Designing an antibody Fv against a bacterial WGR domain-containing protein

The target is a bacterial WGR domain-containing protein, or possibly one domain of it: MRRSYRIYGIKDGGKEQFVTSVSNAADGKQAHQDMKKQGYFDVLRCRDVLGGLRFEYNLITGKKTA

The starting Fv, numbered sequentially along its heavy and light chains, is: VH: EVQLQQSGPELVKPGASVKMSCKASGYDSILLVLNWVKQSHGKSLEWIGRIESVLDRTFYNQKFKGKATLTVDKSSRTAHMELRSLTSADSALYFCVRLDESATYYDSYWGQGTTVTVSS VL: DILLTQSPAILSVSPGERVSFSCRASQSILKELHWYQQRTNGSPRLVIKYASTLQSGIPSRFSGSGSGTDFTLSINSVESEDIADYYCQQEDVSTTTFGGGTKLEIK

The predicted pose of the binder on its target:
Amino acid sequence: MRRSYRIYGIKDGGKEQFVTSVSNAADGKQAHQDMKKQGYFDVLRCRDVLGGLRFEYNLITGKKTA
Amino acid sequence: EVQLQQSGPELVKPGASVKMSCKASGYDSILLVLNWVKQSHGKSLEWIGRIESVLDRTFYNQKFKGKATLTVDKSSRTAHMELRSLTSADSALYFCVRLDESATYYDSYWGQGTTVTVSS
Amino acid sequence: DILLTQSPAILSVSPGERVSFSCRASQSILKELHWYQQRTNGSPRLVIKYASTLQSGIPSRFSGSGSGTDFTLSINSVESEDIADYYCQQEDVSTTTFGGGTKLEIK
Repeated sequence: MRRSYRIYGIKDGGKEQFVTSVSNAADGKQAHQDMKKQGYFDVLRCRDVLGGLRFEYNLITGKKTA
Repeated sequence: EVQLQQSGPELVKPGASVKMSCKASGYDSILLVLNWVKQSHGKSLEWIGRIESVLDRTFYNQKFKGKATLTVDKSSRTAHMELRSLTSADSALYFCVRLDESATYYDSYWGQGTTVTVSS
Repeated sequence: DILLTQSPAILSVSPGERVSFSCRASQSILKELHWYQQRTNGSPRLVIKYASTLQSGIPSRFSGSGSGTDFTLSINSVESEDIADYYCQQEDVSTTTFGGGTKLEIK
């Protein structure tokens, strides 16, 4: 199944770290919920396959920050 | 900066199991996304599977389901692959591989490989 | 599953010649195709990423082109250190695929 998005986590303002890739928005939403539940990262960042920023969430506050 | 150190060579008998390790160093090894690759002598690279430790997801090449088991110990930053019911066809060089992607680059980090030799 | 087919199996050229490696995907993978070099007794190393981007530390005689299903790795003047096996690679959500490889020999 082709990748549409790459999901990254950021911890303590550090470098983005690759978590997983997904083929659609619903799987991206599920990854967001799972990462929030796990609590390892402060920020979720989503990029397309060309590296373009698609969105970013603060996982502590739950607010979209980009 | 990311380095992958694999466990030493294994000489084992048919029917046995072997468990090899891959330890990541550098920043944040708790977030391992590791692939495992088989290379038989004189043959091409064959993907075995991937473990995504943040979300506890494991993906296998169908050919290796039932043969290989991938696990990770997050506290020791060590991944393992177990091969069961060994035969001579399992004699090969086995790599662990981290594929890293960011906004500006794609990179790969390969372990040095673990040689498995299955002989009677 | 996506298949990657490399051709030919062996390339044999003289030093200084231009050489091209072919990789064909069974369906479009856009530009998400990477090339690796593996020298004898070594681990593979990345040479070209995203079809055409040269990896840091790789000589500029290496180049890549293509998109969709047809991809080419080229060396514009082969040197003896380029003797190796070359693999194309792609990944999707659940799998990673390598091509069968092309061996480069120098006559």

All structures and binding effects here are computed rather than measured, so read each as a prediction.

What is the verdict on heavy Glu101Met with light Glu91Met and Ser94Asp? Both glutamates form salt bridges with target Arg3, the heavy one also with Arg6, while the serine has no steady contact. Beneficial, by prediction, and this mutant becomes the incumbent. The pose shifts, both methionines pack against target Phe18, and heavy Met101 forms a backbone-to-backbone hydrogen bond with it. Heavy Tyr105 also reaches target Lys15 and Glu16. Covering the aromatic ring may help, though no change is tested alone.

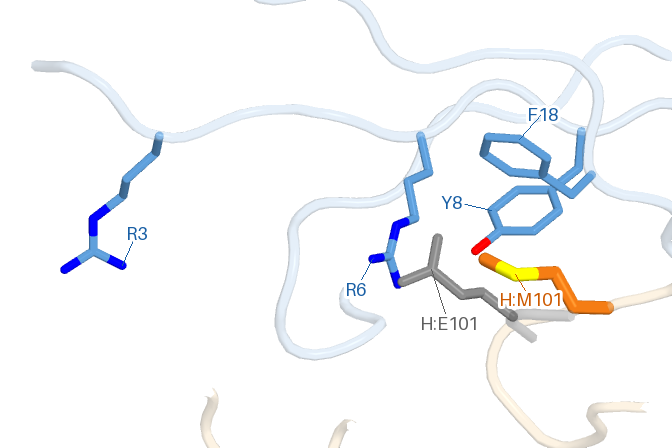
Heavy Glu101Met, old side chain gray and new orange, with target Arg3, Arg6, Tyr8 and Phe18 in blue. Throughout, dashed lines are the polar contacts of just the one model drawn; the text goes by what most predictions agree on, which may be fewer bonds.

Heavy Glu52 hydrogen-bonds to target Thr20, and heavy Ser102 rests against target Glu16. Which prediction better describes the Glu52His, Ser102Thr mutant, a stronger binder than the incumbent or a weaker one? A weaker one, as modelled. The histidine contacts target Phe18, Val19 and Thr20, and the threonine stays on Glu16. Losing the Thr20 hydrogen bond and heavy Tyr105's contacts may outweigh the gains.

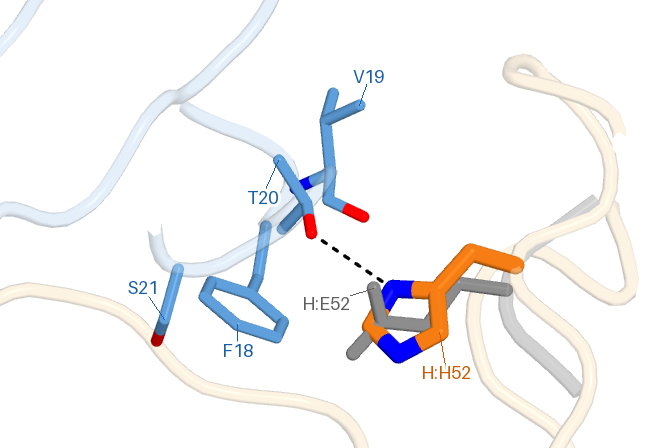
Heavy Glu52His with target Phe18, Val19, Thr20 and Ser21.

Would heavy Ser102Thr, beside target Glu16, with light Thr53Ser, at a position without steady contact, make modelled binding weaker or stronger? Weaker, the prediction says. The new threonine keeps that contact, but heavy Tyr105 again leaves target Lys15 and Glu16, suggesting that the extra methyl group disturbs their shared loop, CDR-H3.

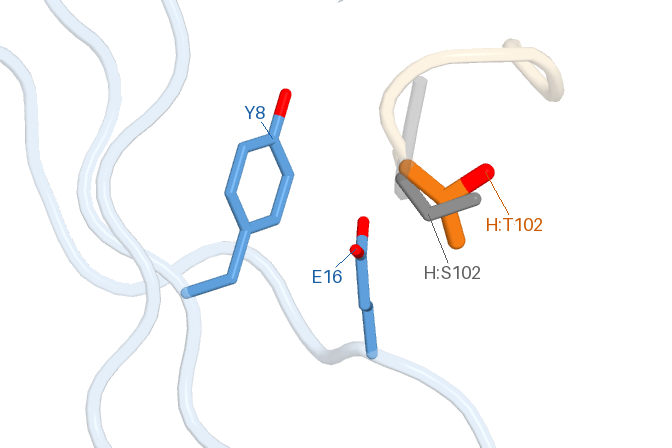
Heavy Ser102Thr with target Tyr8 and Glu16.

Can I order heavy Val54Tyr and Ser102Lys with light Met91Tyr and Val93Gln without losing predicted binding? On the target, heavy Val54 touches Val19, Gln38 and Phe41, heavy Ser102 touches Glu16, light Met91 covers Phe18, and light Val93 grazes Ser21. No, binding is expected to drop. The pose shifts, and although heavy Tyr54 adds target Met35 and Gly39, the other new residues only brush the surface. Looser packing at target Phe18 and Glu16 is a plausible cost.

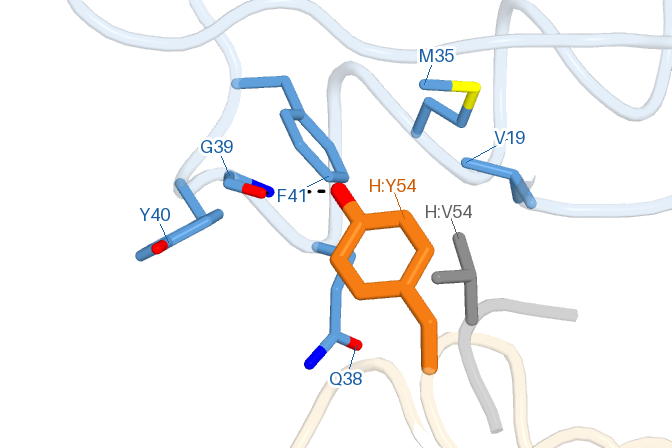
Heavy Val54Tyr with target Val19, Met35, Gln38, Gly39 and Phe41.

If we make heavy Val54Tyr, Leu55Phe and Ser102His with light Glu32Gln, should we expect to lose affinity? Besides the valine and serine contacts just described, heavy Leu55 lies against target Thr20, Ala31 and Asp34, and light Glu32 pairs with target Arg6. Yes, predicted affinity falls sharply. The tyrosine and phenylalanine both reach target Met35, but that apparently cannot repay the loss of the Arg6 salt bridge and heavy Met101's backbone bond to target Phe18.

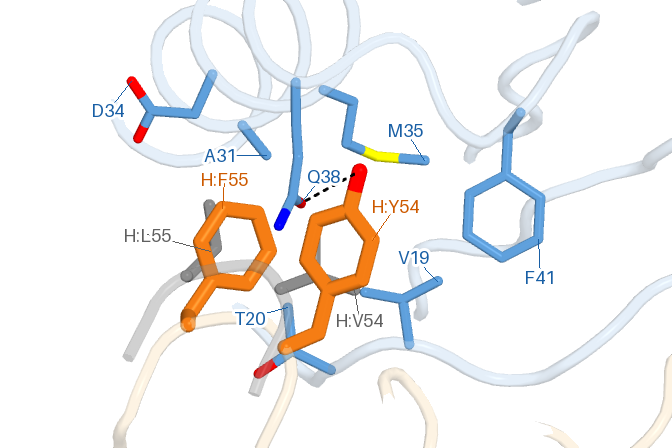
Heavy Leu55Phe and Val54Tyr with target Val19, Ala31, Asp34, Met35 and Phe41.

What is the verdict on heavy Val54His, Leu55Asp and Met101Tyr? The first two replace nonpolar residues lying between the target's Val19 strand and Asp34 helix, while the methionine touches target Arg6 and Phe18. Strongly detrimental, by prediction. No reliable pose emerges, so contacts cannot explain the result.

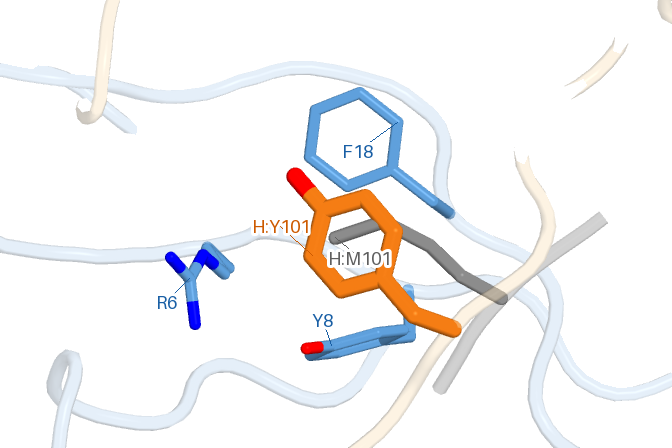
Heavy Met101Tyr with target Arg6, Tyr8 and Phe18.

Is a mutant with heavy Leu32Pro, Met101Glu and Ser102Thr predicted to be a stronger binder or a weaker one? The leucine touches target Gln17 and Phe41, the methionine Arg6 and Phe18, and the serine Glu16. Neither: computed binding is about equal, and the incumbent stays. The proline only grazes target Phe18, but the glutamate bridges to Arg3 and Arg6, and the threonine gains backbone hydrogen bonds involving Arg6 and Tyr8. Polar gains seem to offset lost packing.

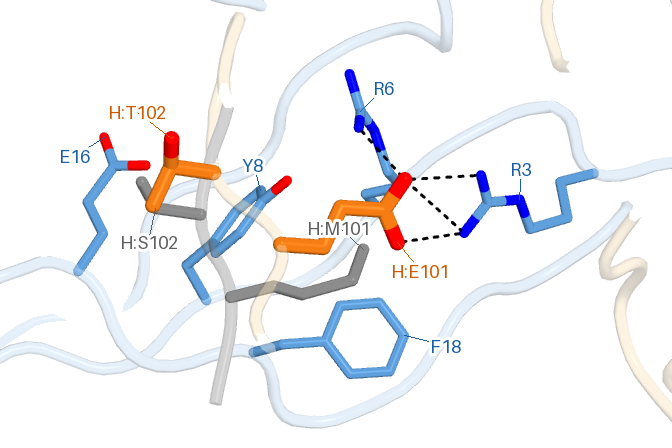
Heavy Met101Glu and Ser102Thr with target Arg3, Arg6, Tyr8, Glu16 and Phe18.

Would heavy Leu32Ile, Arg57Thr and Ser102Trp be predicted to bind more weakly or more strongly? The leucine meets target Gln17 and Phe41, the arginine hydrogen-bonds to Thr20 and Ser21, and the serine meets Glu16. Far more weakly, as modelled. The tryptophan lies against target Tyr8 and Glu16 in a shifted pose, the isoleucine keeps only Gln17, and the threonine seems too short to reach. Heavy Met101 also loses its backbone bond, which probably adds to the cost.

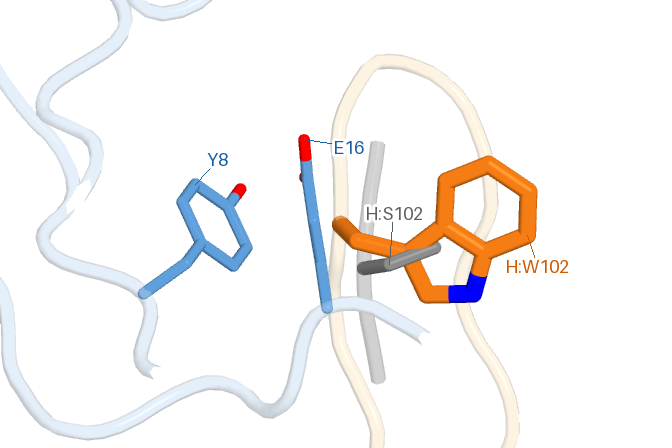
Heavy Ser102Trp with target Tyr8 and Glu16.

Can I order just heavy Met101Glu and Ser102Thr, replacing residues on target Arg6, Phe18 and Glu16, without losing predicted binding? Yes, binding is expected to hold steady, though the incumbent stays. The glutamate pairs with target Arg3 and Arg6 while still touching Phe18, perhaps compensating for the lost backbone bond. Since this pair fares alike with or without heavy Leu32Pro, that leucine appears dispensable in this setting.

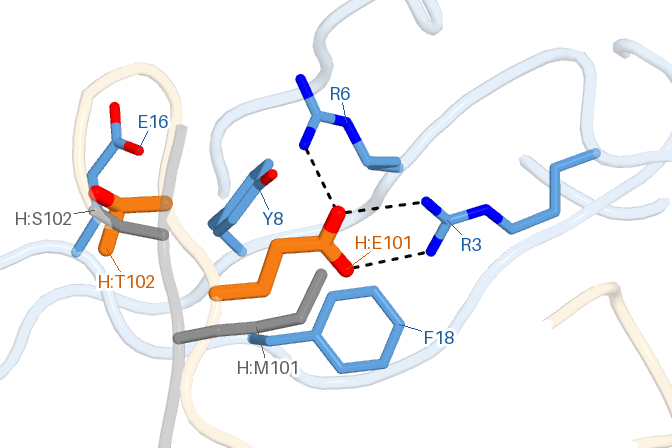
Heavy Met101Glu and Ser102Thr with target Arg3, Arg6, Tyr8, Glu16 and Phe18.

If we make heavy Glu52Asp, Ser53Arg and Met101Phe, do we lose predicted affinity? The glutamate bonds to target Thr20, the serine skims Gln38, and the methionine sits on Arg6 and Phe18. Yes, computed affinity falls steeply. The pose is too uncertain to interpret. Both mutants with a ring at heavy 101 end this way, hinting at a poor fit, although each carries other changes.

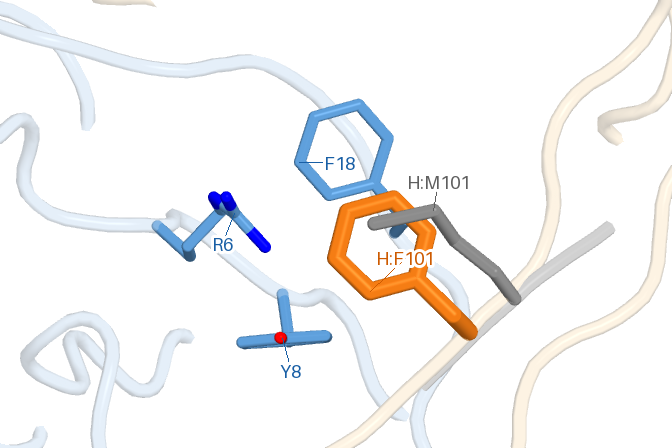
Heavy Met101Phe with target Arg6, Tyr8 and Phe18.

What is the verdict on heavy Val33Tyr, Leu55His and Tyr105Arg? The valine touches target Phe18, the leucine Thr20, Ala31 and Asp34, and the tyrosine Lys15 and the Glu16 backbone. Strongly detrimental, the prediction says. In a shifted pose, heavy Tyr33 adds target Thr20, but the histidine retains only Asp34. The arginine sits near target Lys15, where the positive charges probably repel.

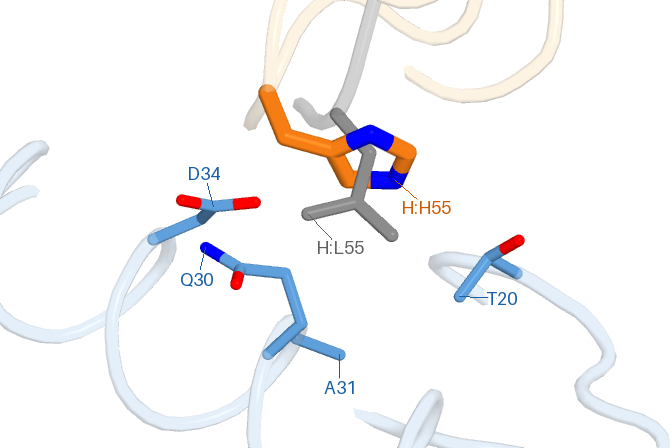
Heavy Leu55His with target Thr20, Gln30, Ala31 and Asp34.

Which prediction describes heavy Ile30Asn, Val33Phe, Glu52Phe and Val54Trp, a stronger binder or a weaker one? In order, the old residues touch target Tyr40, Phe18, Thr20, and the patch around Val19 and Phe41. A much weaker one, as computed. Both phenylalanines meet target Phe18 and the tryptophan spreads to Met35 and Tyr40, but the asparagine scarcely reaches Tyr40 and the glutamate's hydrogen bond is gone. The pose shifts, possibly to accommodate the added bulk.

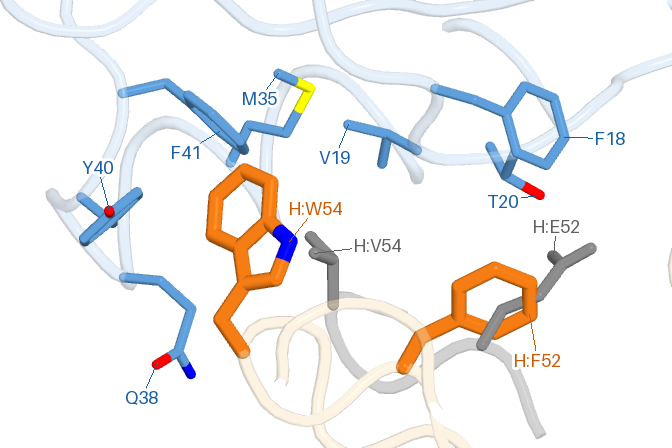
Heavy Val54Trp and Glu52Phe with target Phe18, Val19, Thr20, Met35, Tyr40 and Phe41.

Would heavy Ser29Gly with light Val93Ala be expected to bind more weakly or more strongly? The serine has no lasting contact, and the valine grazes target Ser21. More strongly, by prediction, making this the new incumbent. The glycine brushes target Tyr40 and the alanine settles against Arg3. Smaller residues may let both loops sit more comfortably, though their contributions cannot be separated.

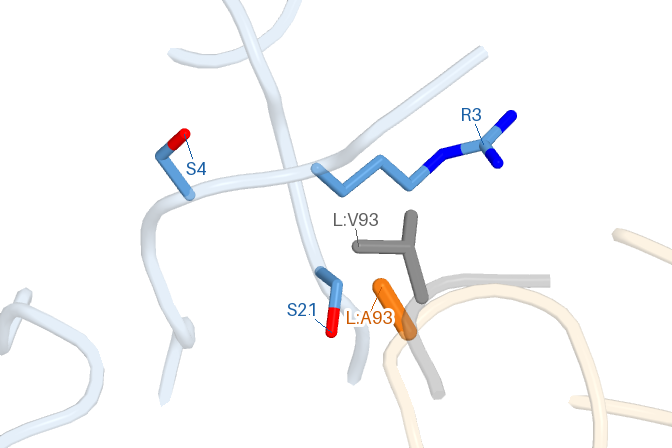
Light Val93Ala with target Arg3, Ser4 and Ser21.

Can I order heavy Ser102Asp and Asp107Thr without losing modelled binding? The serine now touches target Tyr8 and Glu16, while heavy Asp107 has no steady target partner. No, predicted binding drops greatly. Heavy Asp102 forms a salt bridge with target Lys15, but heavy Met101's backbone bond and heavy Tyr105's contacts disappear. Either change could be reshaping CDR-H3, even though the threonine stays off the target.

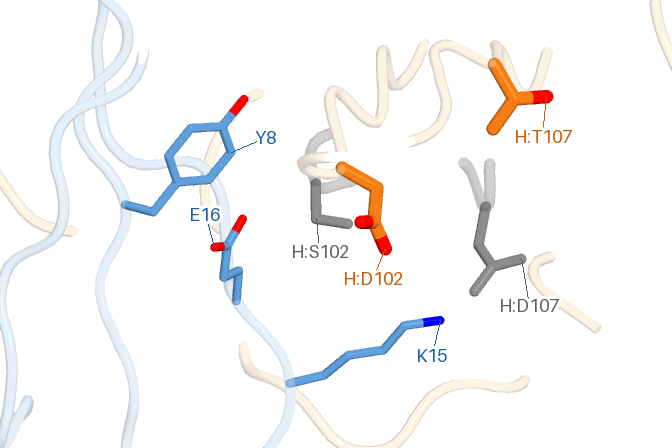
Heavy Ser102Asp and Asp107Thr with target Tyr8, Lys15 and Glu16.

If we make heavy Gly29Leu, Leu55Val and Ser102Tyr with light Asp94Asn, do we lose predicted affinity? On the target, the glycine skims Tyr40, the leucine meets Thr20, Ala31 and Asp34, the serine meets Tyr8 and Glu16, and the aspartate now pairs with Arg3. Yes, modelled affinity falls. The valine preserves its predecessor's contacts, but the other new residues make little or none. Losing the salt bridge, and again heavy Met101's backbone bond, probably contributes.

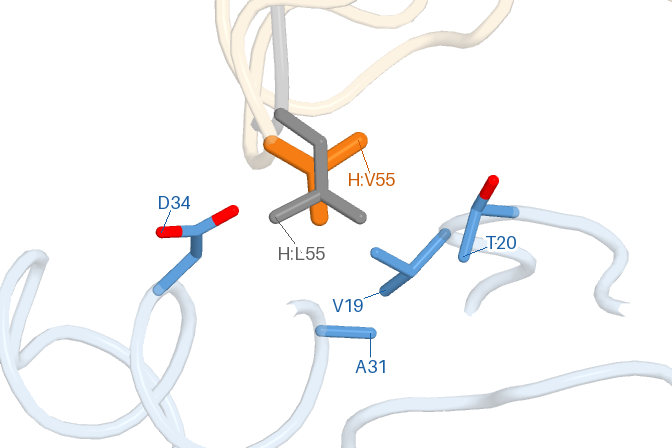
Heavy Leu55Val with target Val19, Thr20, Ala31 and Asp34.

What is the verdict on heavy Leu34Val, Arg57Lys and Asp100Glu with light Ile29Val? The arginine bonds to target Thr20 and Ser21, the aspartate just reaches Lys15 and Gln17, and the other two lack steady contacts. Beneficial, as computed, and all four pass into the incumbent. The lysine keeps the bond to target Thr20, and the glutamate forms a salt bridge with Lys15. Its extra methylene plausibly supplies the reach, although the valines could help indirectly.

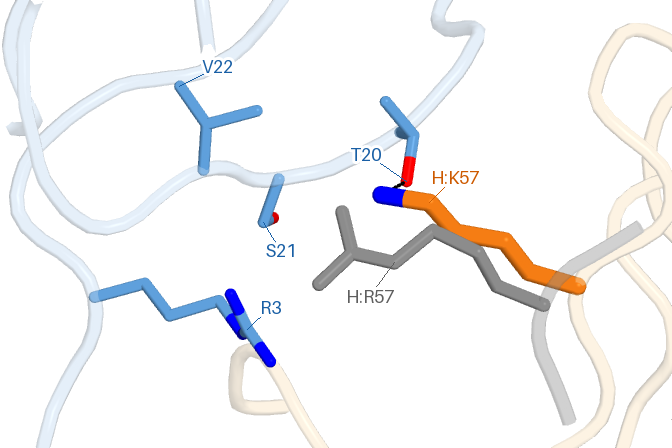
Heavy Arg57Lys with target Arg3, Thr20, Ser21 and Val22.

Are heavy Ser102Thr and Tyr105Phe expected to make a stronger binder or a weaker one? The serine touches target Tyr8 and Glu16, while the tyrosine rests on Lys15 and bonds to the Glu16 backbone. A weaker one, by prediction. The threonine keeps only target Glu16, the phenylalanine loses steady contact, and light Ala93 and Asp94 release target Arg3. The tyrosine's hydroxyl probably holds its ring in place.

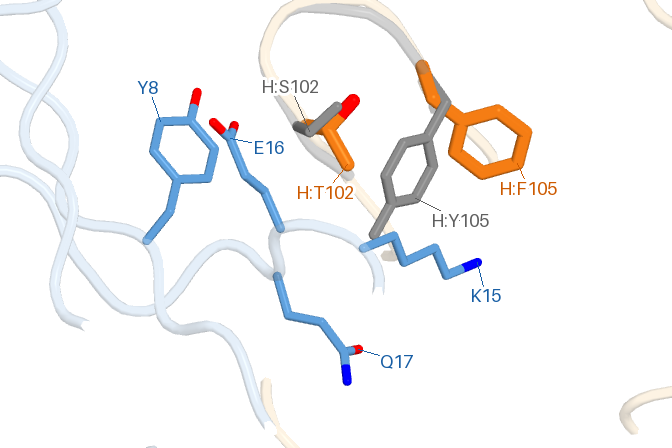
Heavy Ser102Thr and Tyr105Phe with target Tyr8, Lys15, Glu16 and Gln17.

Would heavy Leu32His and Glu100His be predicted to bind more weakly or more strongly? The leucine touches target Gln17 and Phe41, and the glutamate pairs with Lys15. More weakly, as modelled. Both histidines meet target Gln17, and heavy His32 hydrogen-bonds to it and to the Phe18 backbone. That seems a poor trade for the lost salt bridges to target Lys15 and Arg3.

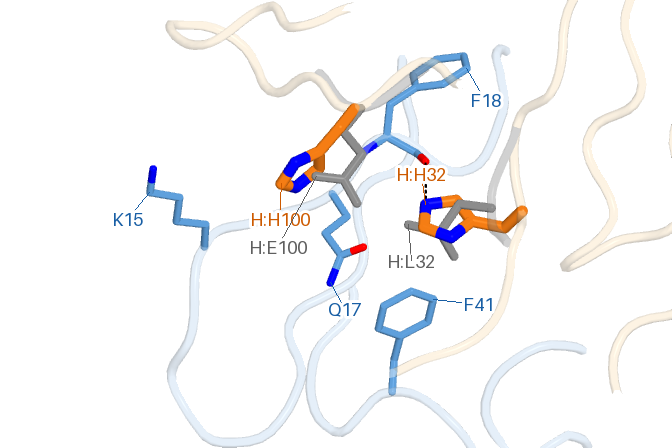
Heavy Leu32His and Glu100His with target Lys15, Gln17, Phe18 and Phe41.

Which design comes out best? It carries heavy Ser29Gly, Leu34Val, Arg57Lys, Asp100Glu and Glu101Met with light Ile29Val, Glu91Met, Val93Ala and Ser94Asp. It is predicted to bind far better than the start, through a confidently modelled interface.

Its sequence is: VH: EVQLQQSGPELVKPGASVKMSCKASGYDGILLVVNWVKQSHGKSLEWIGRIESVLDKTFYNQKFKGKATLTVDKSSRTAHMELRSLTSADSALYFCVRLEMSATYYDSYWGQGTTVTVSS VL: DILLTQSPAILSVSPGERVSFSCRASQSVLKELHWYQQRTNGSPRLVIKYASTLQSGIPSRFSGSGSGTDFTLSINSVESEDIADYYCQQMDADTTTFGGGTKLEIK

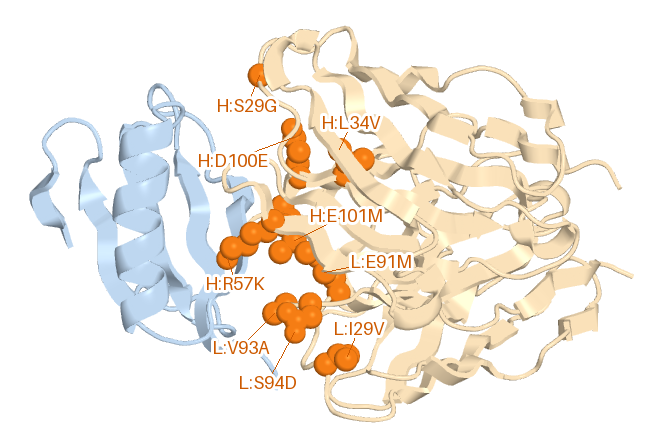
The final complex, with the target pale blue, the binder pale orange and side chains that differ from the start as orange spheres.

What does this target want from a binder? The predictions favor nonpolar, nonaromatic side chains around target Phe18, supplied by heavy Val33, heavy Met101 and light Met91, although glutamate at heavy 101 with threonine at 102 does about as well. They also favor aliphatic residues at heavy 30, 54 and 55, facing target Tyr40, Phe41, Val19 and the neighboring helix.

Around this core, they favor acids at heavy 100, light 32 and light 94, paired with target Lys15, Arg6 and Arg3 respectively. Heavy Glu52 and Lys57 supply hydrogen bonds to target Thr20, and heavy Tyr105 supplies one to the target's Glu16 backbone. Small residues suit heavy 29, heavy 102 and light 93.

Because changes always come in groups, the cautions are inferences: avoid rings at heavy 33, 52, 54, 55 and 101, bulk or charge at heavy 102, and positive charge beside target Lys15. Larger side chains often touch more of this target while predicted binding gets worse.